Designing a minibinder against a Leisingera DsbA family protein

The binder covers an exposed strand edge on its target, a DsbA family protein from unclassified Leisingera, along with a pocket at the end of that strand and parts of the surrounding helices. All structures here come from modelling, and the effects on binding are predicted from them, not measured.

Target sequence: MSPKLRKLAAEFPIRVRHRTFVLQDSPAKLAAAFGSAKKTKDVILGHWERCAEHDEGGRISVEGMRRQRFPYPTGLLSAKACKAAELQTGDAGHWVYFDAMQAAHLTENRNIANEGVLLDAARSCGLDAGRLRKDMYSAEVTQLVSQDRQLAAF

Starting binder: QPIEVEVPDKIPSPDPGSGLKIRVTTPGRPVELSQSGDAPTEKELEEFYEELRKVLKRFHEEQKKKS

Structure prediction before any mutation:
């Protein structure tokens, strides 16, 4: 996805804006969706398997995620981290951070609900991790995430 | 003036499958492209991005006429 869009961004003068869309926003909601956290993770990893069938770059490590002891991560904190990255370097910073965070999730199978993982992703793409930590818990970022969720009626 | 492209951050999801939508705005009305279905094939992704490329080319040419 991102490589194809980046090729188009190189060909045309585009400004890519990422709008927050949180699929699973709390551990309790995630567990309730399919009766247990284990069942929920199994169902979601079935979707990963289908995506991985056409994953030419090997970016999706299904069995690596299955082996992790943590429940499937919820997305609210990582969404806030993306907005915090946007505050530092705008839409471009959001996009670069999103790619780093997705690599941690899909390829490295780290827990993107974990603050340390999110800060590591910030460091890996040259963002100020200390500032990101402060901003991702701020009222400003909470409101920005809420606003995007209202606008994301795609 | 850049062409504005809005994409959803589907967090935490592997790749866009069902619900992949891209909205292109500027200089005129928004154009929305969507791919339905779960876990699109590589061919379906290629077709989706080729349609997006056509829209971007059209908007880019329209911007050149207005500058």
């Amino acid at each position: 996805m991102s490589p194809k869009l980046r090729k188009l961004a190189a060909e045309f003068p585009i400004r890519v804006r990422h709008r927050t869309f949180v699929l699973q926003d709390s551990p309790a909601k995630l567990a309730a969706a399919f009766g247990s956290a284990k069942k929920t993770k199994d169902v979601i990893l079935g979707h990963w398997e289908r995506c991985a069938e056409h994953d030419e770059g090997g970016r999706i490590s299904v069995e690596g995620m299955r082996r992790q002891r943590f429940p499937y991560p919820t997305g609210l904190l990582s969404a806030k981290a993306c907005k915090a990255a946007e505050l530092q370097t705008g839409d471009a910073g959001h996009w670069v951070y999103f790619d780093a965070m997705q690599a941690a999730h899909l390829t490295e199978n780290r827990n993107i609900a974990n603050e340390g993982v999110l800060l590591d992703a910030a460091r890996s793409c040259g963002l100020d991790a200390g500032r990101l930590r402060k901003d991702m818990y701020s009222a400003e970022v909470t409101q920005l995430v809420s606003q995007d969720r209202q606008l994301a009626a795609f | 003036q850049p062409i504005e492209v809005e994409v959803p951050d589907k967090i935490p999801s592997p790749d866009p499958g069902s619900g992949l939508k891209i909205r292109v705005t500027t200089p005129g009305r928004p154009v929305e492209l969507s791919q339905s279905g779960d876990a699109p094939t590589e061919k379906e992704l290629e077709e989706f991005y080729e349609e997006l490329r056509k829209v971007l080319k059209r908007f880019h040419e329209e911007q050149k006429k207005k500058s």

The binder has 67 residues. Its first strand pairs with the target backbone from Pro13 to Leu23, its loops reach the target helix bearing His47 and Arg50, and its own helix lies over target Leu8 and Phe12. Each trial makes swaps in the parent sequence, meaning the best design so far, and is compared with it.

Trial 1 combines Glu42Phe, Leu45Asp and Arg53Met in the binder helix, and computed binding goes down. The variant cannot be placed reliably. In the parent, Glu42 and Arg53 form salt bridges with target Lys4 and Glu11, respectively, while Leu45 touches target Met1. Removing charge pairs and putting a charge on a nonpolar contact could both cost something, but the effects are not separated.

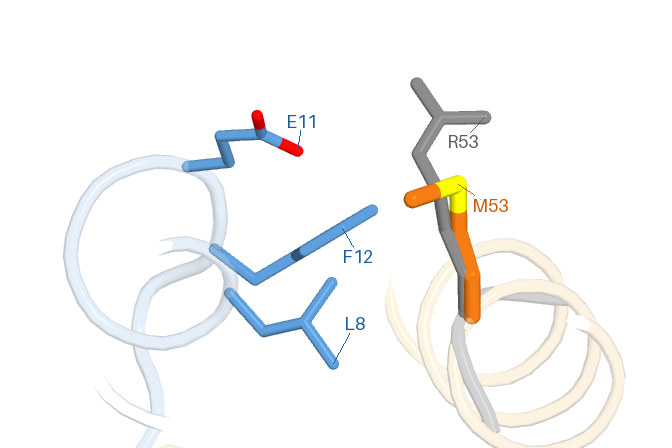
Arg53Met beside target Leu8, Glu11 and Phe12, with the old side chain in gray, the new one in orange and target residues in blue. Each close-up shows one of several predicted models, with close polar atoms joined by dashes; only those that persist from model to model count as bonds in the text.

Trial 2 makes Glu32Asp, Asp38Glu and Glu46Gln, and the ranking holds about level, so the parent stays. In its loop, the longer Glu38 keeps the salt bridge to target Arg50 and trades a hydrogen bond with target His47 for packing. Binder positions 32 and 46 only graze the target beforehand, so they probably have little to lose.

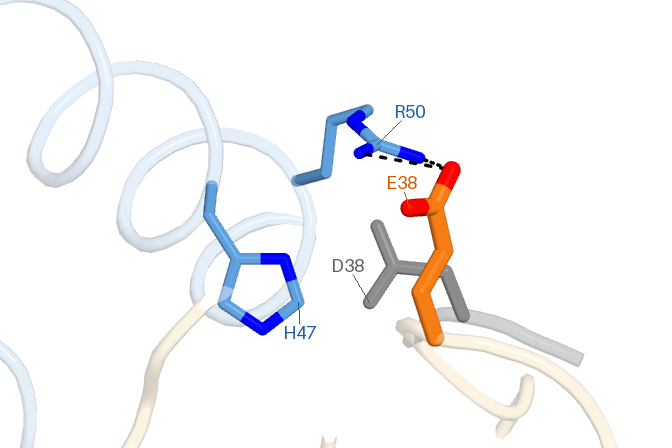
Asp38Glu with target His47 and Arg50.

Trial 3, Leu56Tyr, is computed to be strongly unfavorable. The leucine projects from the binder helix into a hydrophobic patch of target Leu8, Phe12 and Ile14. With tyrosine no dependable complex emerges, which suggests that the patch cannot accommodate a larger ring with a polar tip.

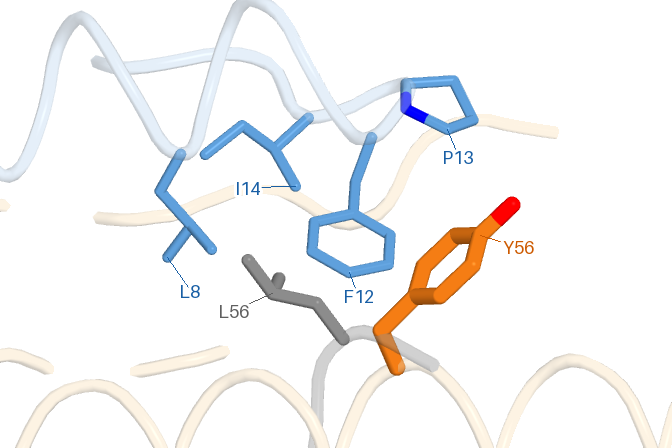
Leu56Tyr among target Leu8, Phe12, Pro13 and Ile14.

Trial 4 reverses a helix charge with Glu42Lys, leaving computed binding about the same and the parent in place. The glutamate pairs with target Lys4 but also sits near the like-charged target Glu56, whereas the lysine rests against target His54. Losing an attraction and a repulsion together may amount to an even trade.

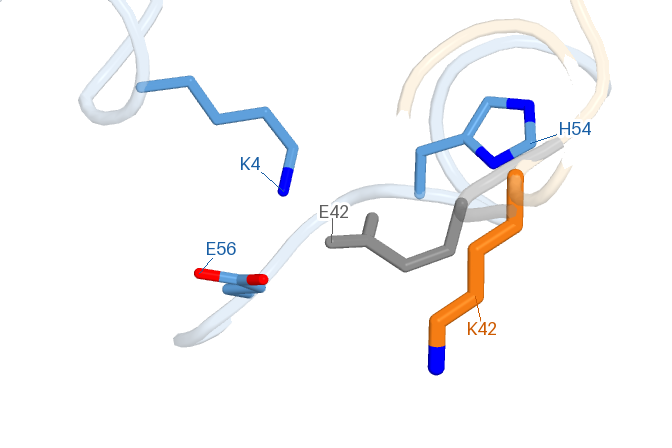
Glu42Lys near target Lys4, His54 and Glu56.

In trial 5, Ile11Arg is expected to hurt badly. The isoleucine ends the binder's first strand and fills the pocket lined by target Gly75, Ser78, Ala79, Phe98 and Met101. The arginine variant has no trustworthy placement, plausibly because a long, charged side chain is costly to bury there.

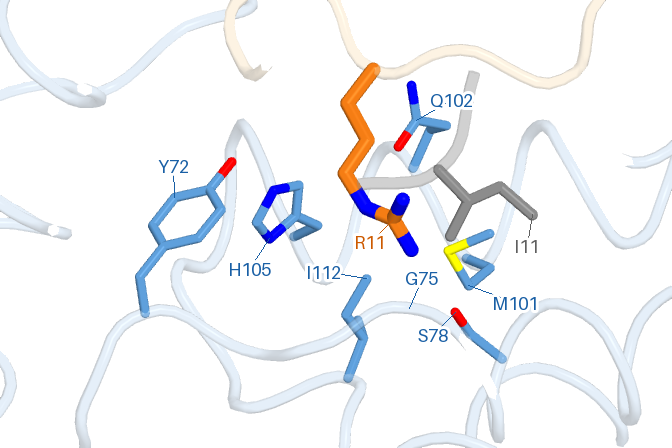
Ile11Arg laid onto the earlier design's pose, with target Gly75, Ser78, Met101 and His105.

Trial 6 pairs Lys10Arg with Asp38Asn; the predicted effect is roughly neutral, and neither is kept. Binder Arg10 still lies against target Phe21 and also reaches Leu23. Binder Asn38 gives up the salt bridge to target Arg50 but holds target His47 through packing and a backbone hydrogen bond, so that bridge appears dispensable in this combination.

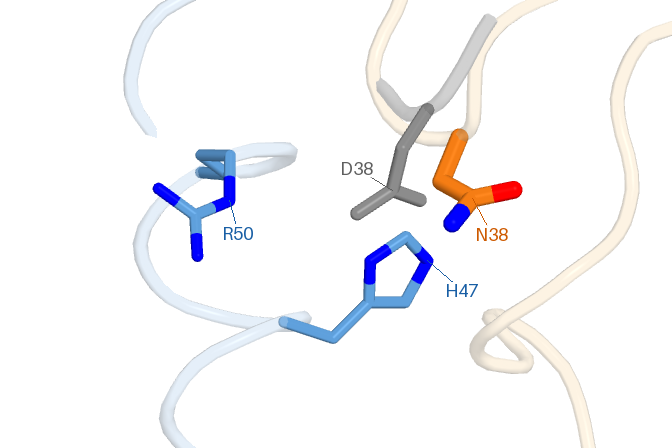
Asp38Asn next to target His47 and Arg50.

With Lys10Pro in trial 7, computed binding goes up. Packing at this strand position shifts from target Phe21 to Leu23. Nearby, binder Pro8 gains contact with target Ala152 and binder Ile11 with target Thr20, while binder Asp9 moves its hydrogen bond from target His94 to His18. Binder Ile3 loses its backbone bond to target Pro13. Proline may suit this spot because the strand pairs through its neighbors, leaving the ring free to stiffen the chain beside a nonpolar surface. Lys10Pro enters the parent sequence.

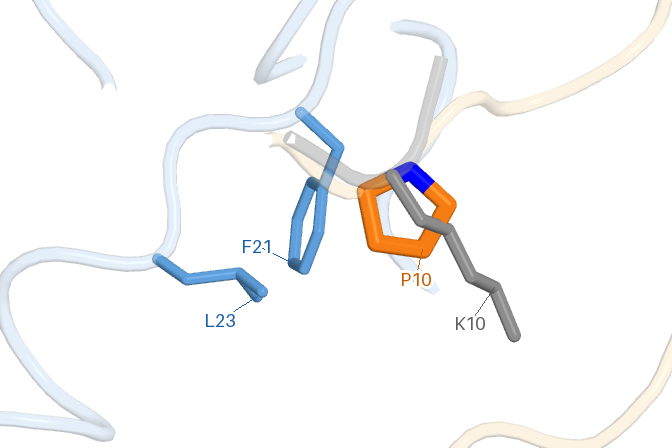
Lys10Pro beside target Phe21 and Leu23.

Trial 8, Glu4Ser with Lys21Ser, ranks far lower and yields no reliable arrangement. In the parent, Glu4 on the first strand forms salt bridges with target Arg15 and Arg17, and Lys21 on the second leans on target Phe154. Short, neutral serine is unlikely to fill either role, though the loss cannot be assigned to one swap.

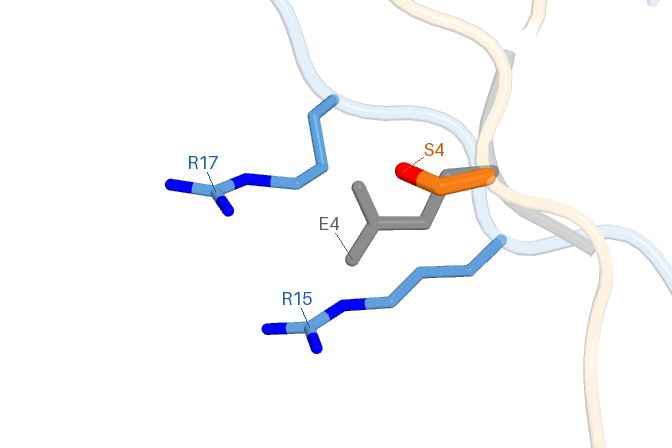
Glu4Ser with target Arg15 and Arg17.

Trial 9 introduces Pro12Trp, and the predicted effect is strongly negative. Just past the binder's first strand, the proline nestles against target Tyr72, Thr74, Gly75 and His105. The tryptophan instead touches target Met1, and binder Glu4 loses its salt bridge to target Arg15. The bulky ring apparently does not fit the original site and displaces the loop.

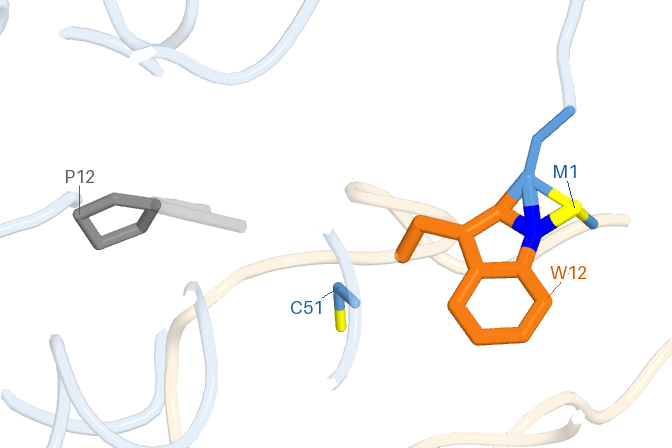
Pro12Trp with target Met1 and Cys51, the old binder laid onto the new pose.

Trial 10 brings together Asp9Ala, Ile11Leu and Tyr49Phe, a set computed to be unfavorable. Backbone pairing survives, but binder Ala9 cannot make the side-chain hydrogen bond to target His18, and binder Leu11 loses target Thr20 and Gly75 while picking up Ser78. On the binder helix, Phe49 spreads onto target Met1 and Leu8. A poorer fit around the pocket may outweigh that added packing, but no swap is isolated.

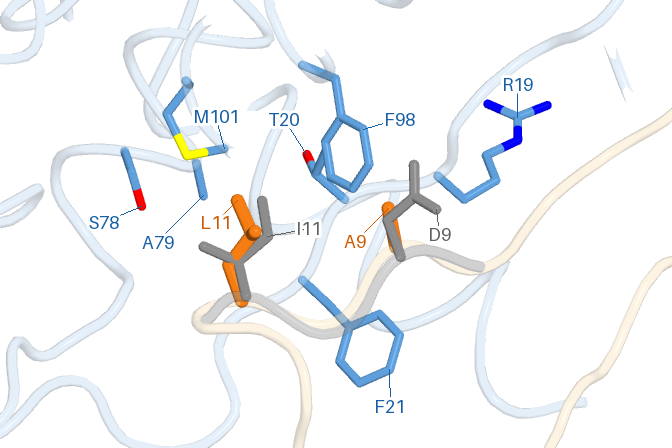
Ile11Leu and Asp9Ala among target Thr20, Phe21, Ser78, Ala79 and Phe98.

In trial 11, Lys21Glu sends computed binding sharply down. The lysine lies against target Phe154, whereas the glutamate variant finds no convincing pose. Phe154 ends the target chain as modelled, so both its ring and its terminal carboxylate may favor a positive neighbor. That reading also fits trial 8, where serine removes the same charge.

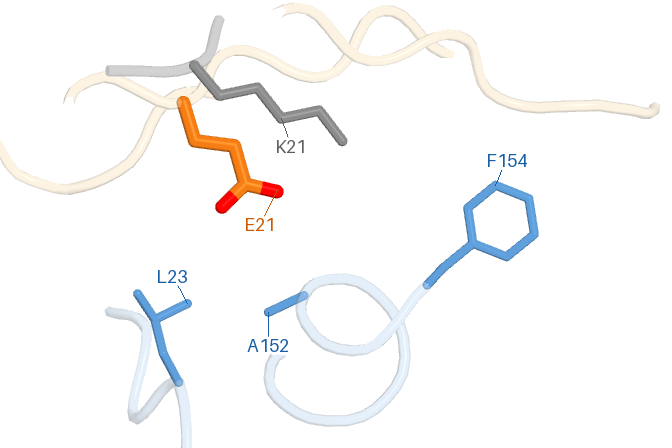
Lys21Glu near target Leu23, Ala152 and Phe154.

Trial 12 makes Asp9Glu and Ile11His, which together are expected to help. Binder His11 keeps the backbone pairing and pocket contacts, reaches target Cys82, and forms hydrogen bonds with target Ser78 and the backbone of Ala79. Binder Glu9 bonds to target His94 in place of His18, and binder Ile3 regains its bond to target Pro13. Unlike arginine, histidine is compact and can stay neutral, so it may satisfy the pocket's polar groups without burying a charge. The trial does not divide the credit, and both swaps join the parent sequence.

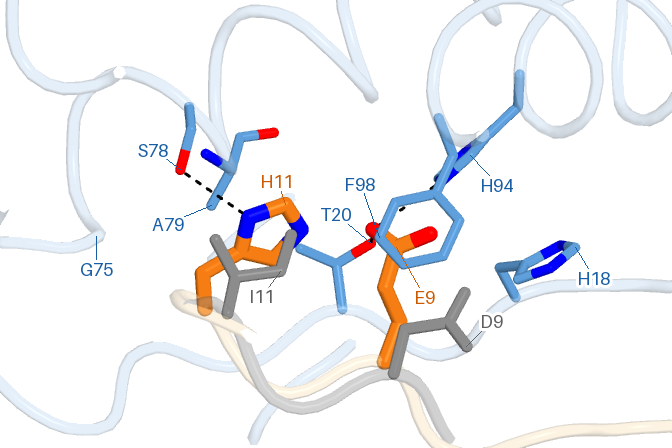
Ile11His and Asp9Glu with target His18, Ser78, Ala79, His94 and Phe98.

Trial 13 applies Glu9Asp, Pro14Met and His60Asp, and the variant ranks much lower. Binder Asp9 keeps the hydrogen bond to target His94 but loses backbone pairing with target Phe21. Binder residue 14 leaves target His47 and Trp48 for Leu23 and Ile44, while Asp60 on the binder helix retains target Phe12 but not Pro13. Since earlier parents carry Asp9, the other swaps seem likelier causes.

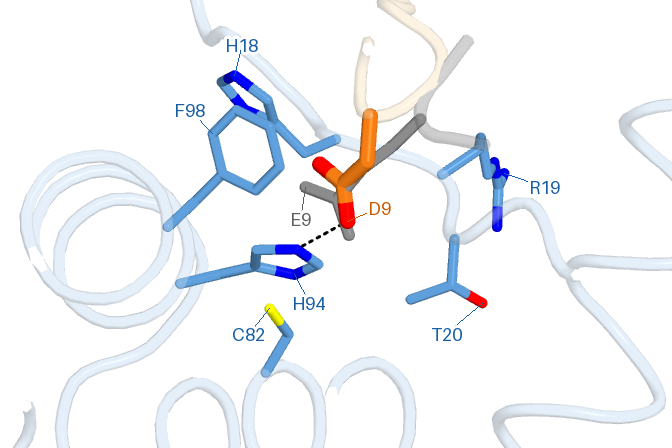
Glu9Asp beside target His18, Arg19, Thr20, His94 and Phe98.

For trial 14, with Pro12Tyr, Tyr49Asn and His60Tyr, the predicted effect is large and negative. No credible complex is available to inspect. In the parent, Pro12 touches target Tyr72, Tyr49 covers target Lys4 and Leu5, and His60 meets target Phe12 and Pro13. An aromatic ring at binder position 12 echoes trial 9, although the helix swaps may also contribute.

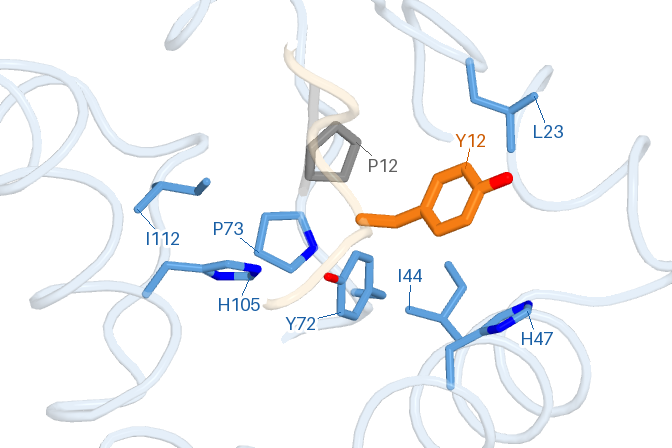
Pro12Tyr among target Leu23, Tyr72, Pro73 and His105.

Trial 15 combines Pro8Ser, Pro40Ile and Lys57Leu, and computed binding goes far down. Ser8 on the binder strand loses the packing against target Phe154, Ile40 in a loop gives up a marginal contact with target His54, and Leu57 on the helix still meets target Phe12. Binder Val7, Pro10 and Ser13 also lose contacts. This hints at a loosened strand, but the contacts do not fully explain so large a drop.

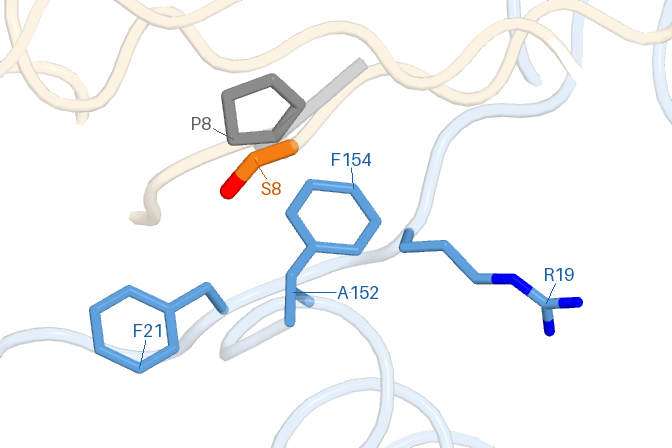
Pro8Ser near target Arg19, Phe21, Ala152 and Phe154.

Trial 16 takes Pro14Met alone, and it is computed to be highly unfavorable. The methionine leaves the proline's site on target His47 and Trp48 for Gln24. Despite new contacts elsewhere, binder Pro2 and Val7 lose packing along the target strand. As in trial 13, replacing the rigid ring with a flexible chain seems to change how the loop sits.

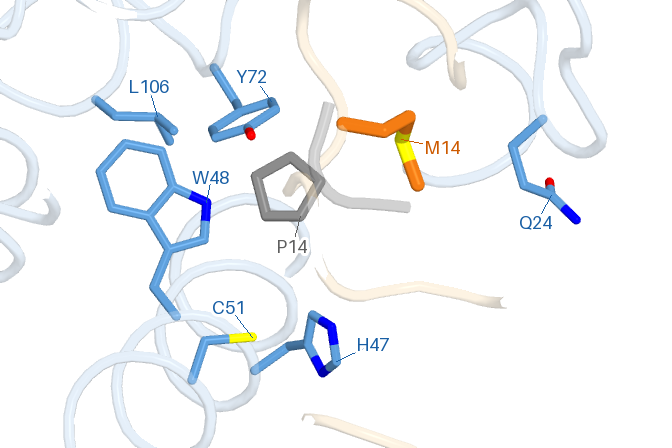
Pro14Met with target Gln24, His47, Trp48 and Cys51.

In trial 17, Ser13Pro leaves the ranking essentially unchanged and is not carried forward. This loop residue loses its backbone hydrogen bond to target Gln102, keeps the one to His105, and gains packing against target Phe98 and His105. The nonpolar contact may offset the lost bond.

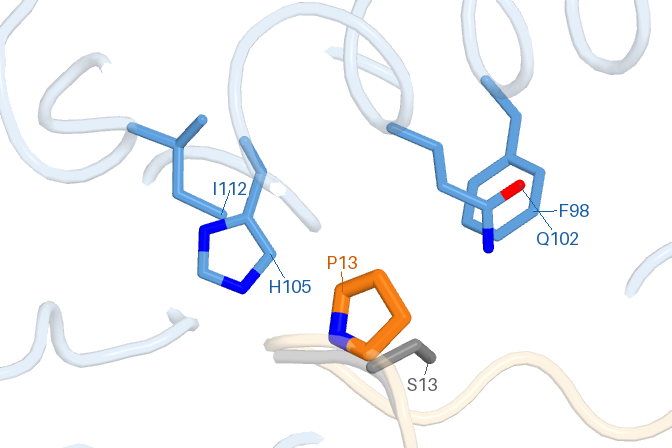
Ser13Pro beside target Phe98, Gln102, His105 and Ile112.

Trial 18 makes Pro8Ala, Glu9Asp and Asp15Pro, and it ranks higher. Binder Ala8 keeps the contact with target Phe154, and binder Asp9 retains its backbone pairing and the bond to target His94. The larger change is in the binder loop: residue 15 moves from target Leu23 onto Trp48, Cys51 and Ile60, Pro16 gains target Ile60 and Leu106, and Ser13 now bonds to target Gln102 through its side chain. Covering this hydrophobic surface with proline is a plausible source of the gain, though Asp15Pro is not tested alone. All three swaps are kept.

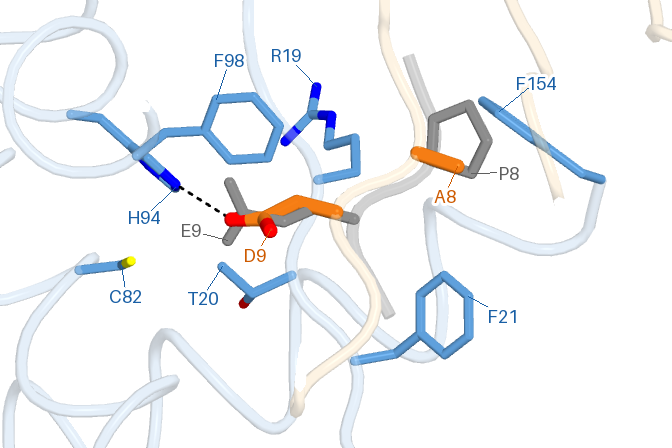
Glu9Asp and Pro8Ala with target Arg19, Phe21, His94, Phe98 and Phe154.

The design from trial 18 is the best overall and ranks far higher than the start, with a confidently predicted interface. It carries Pro8Ala, Lys10Pro, Ile11His and Asp15Pro, while position 9 has returned to aspartate.

Final binder: QPIEVEVADPHPSPPPGSGLKIRVTTPGRPVELSQSGDAPTEKELEEFYEELRKVLKRFHEEQKKKS

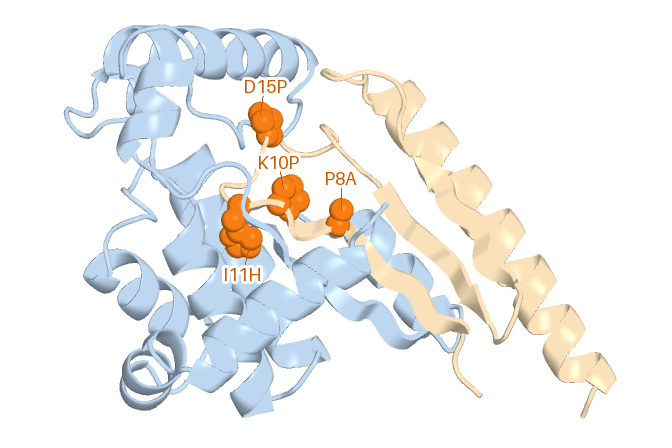
The whole final complex, with the target in pale blue, the binder in pale orange and side chains that differ from the start as orange spheres.

The predictions favor a binder that pairs with the target's strand edge through the backbone of positions 3, 5, 7, 9 and 11, with glutamates at 4 and 6 facing target arginines. Along that strand, the higher-ranking designs have proline or alanine at 8, either acidic residue at 9, and proline at 10. The pocket around target Ser78 and Ala79 accepts isoleucine at binder position 11, and the best designs put a hydrogen-bonding histidine there. The following loop fares best when rich in proline, with Pro12 against target Tyr72 and Pro15 against target Trp48. Binder Pro14 is retained and may shape the loop, though it makes no steady contact in the final complex.

Elsewhere, the predictions favor keeping binder Lys21 beside target Phe154 and binder Leu56 in the patch of target Leu8, Phe12 and Ile14, supported by Tyr49, Arg53 and His60 on the same binder helix. Binder positions 13, 38 and 42 allow some variation. The changes expected to hurt binding most clearly, and so to avoid, are arginine at 11, a bulky aromatic at 12, methionine at 14, glutamate at 21 and tyrosine at 56.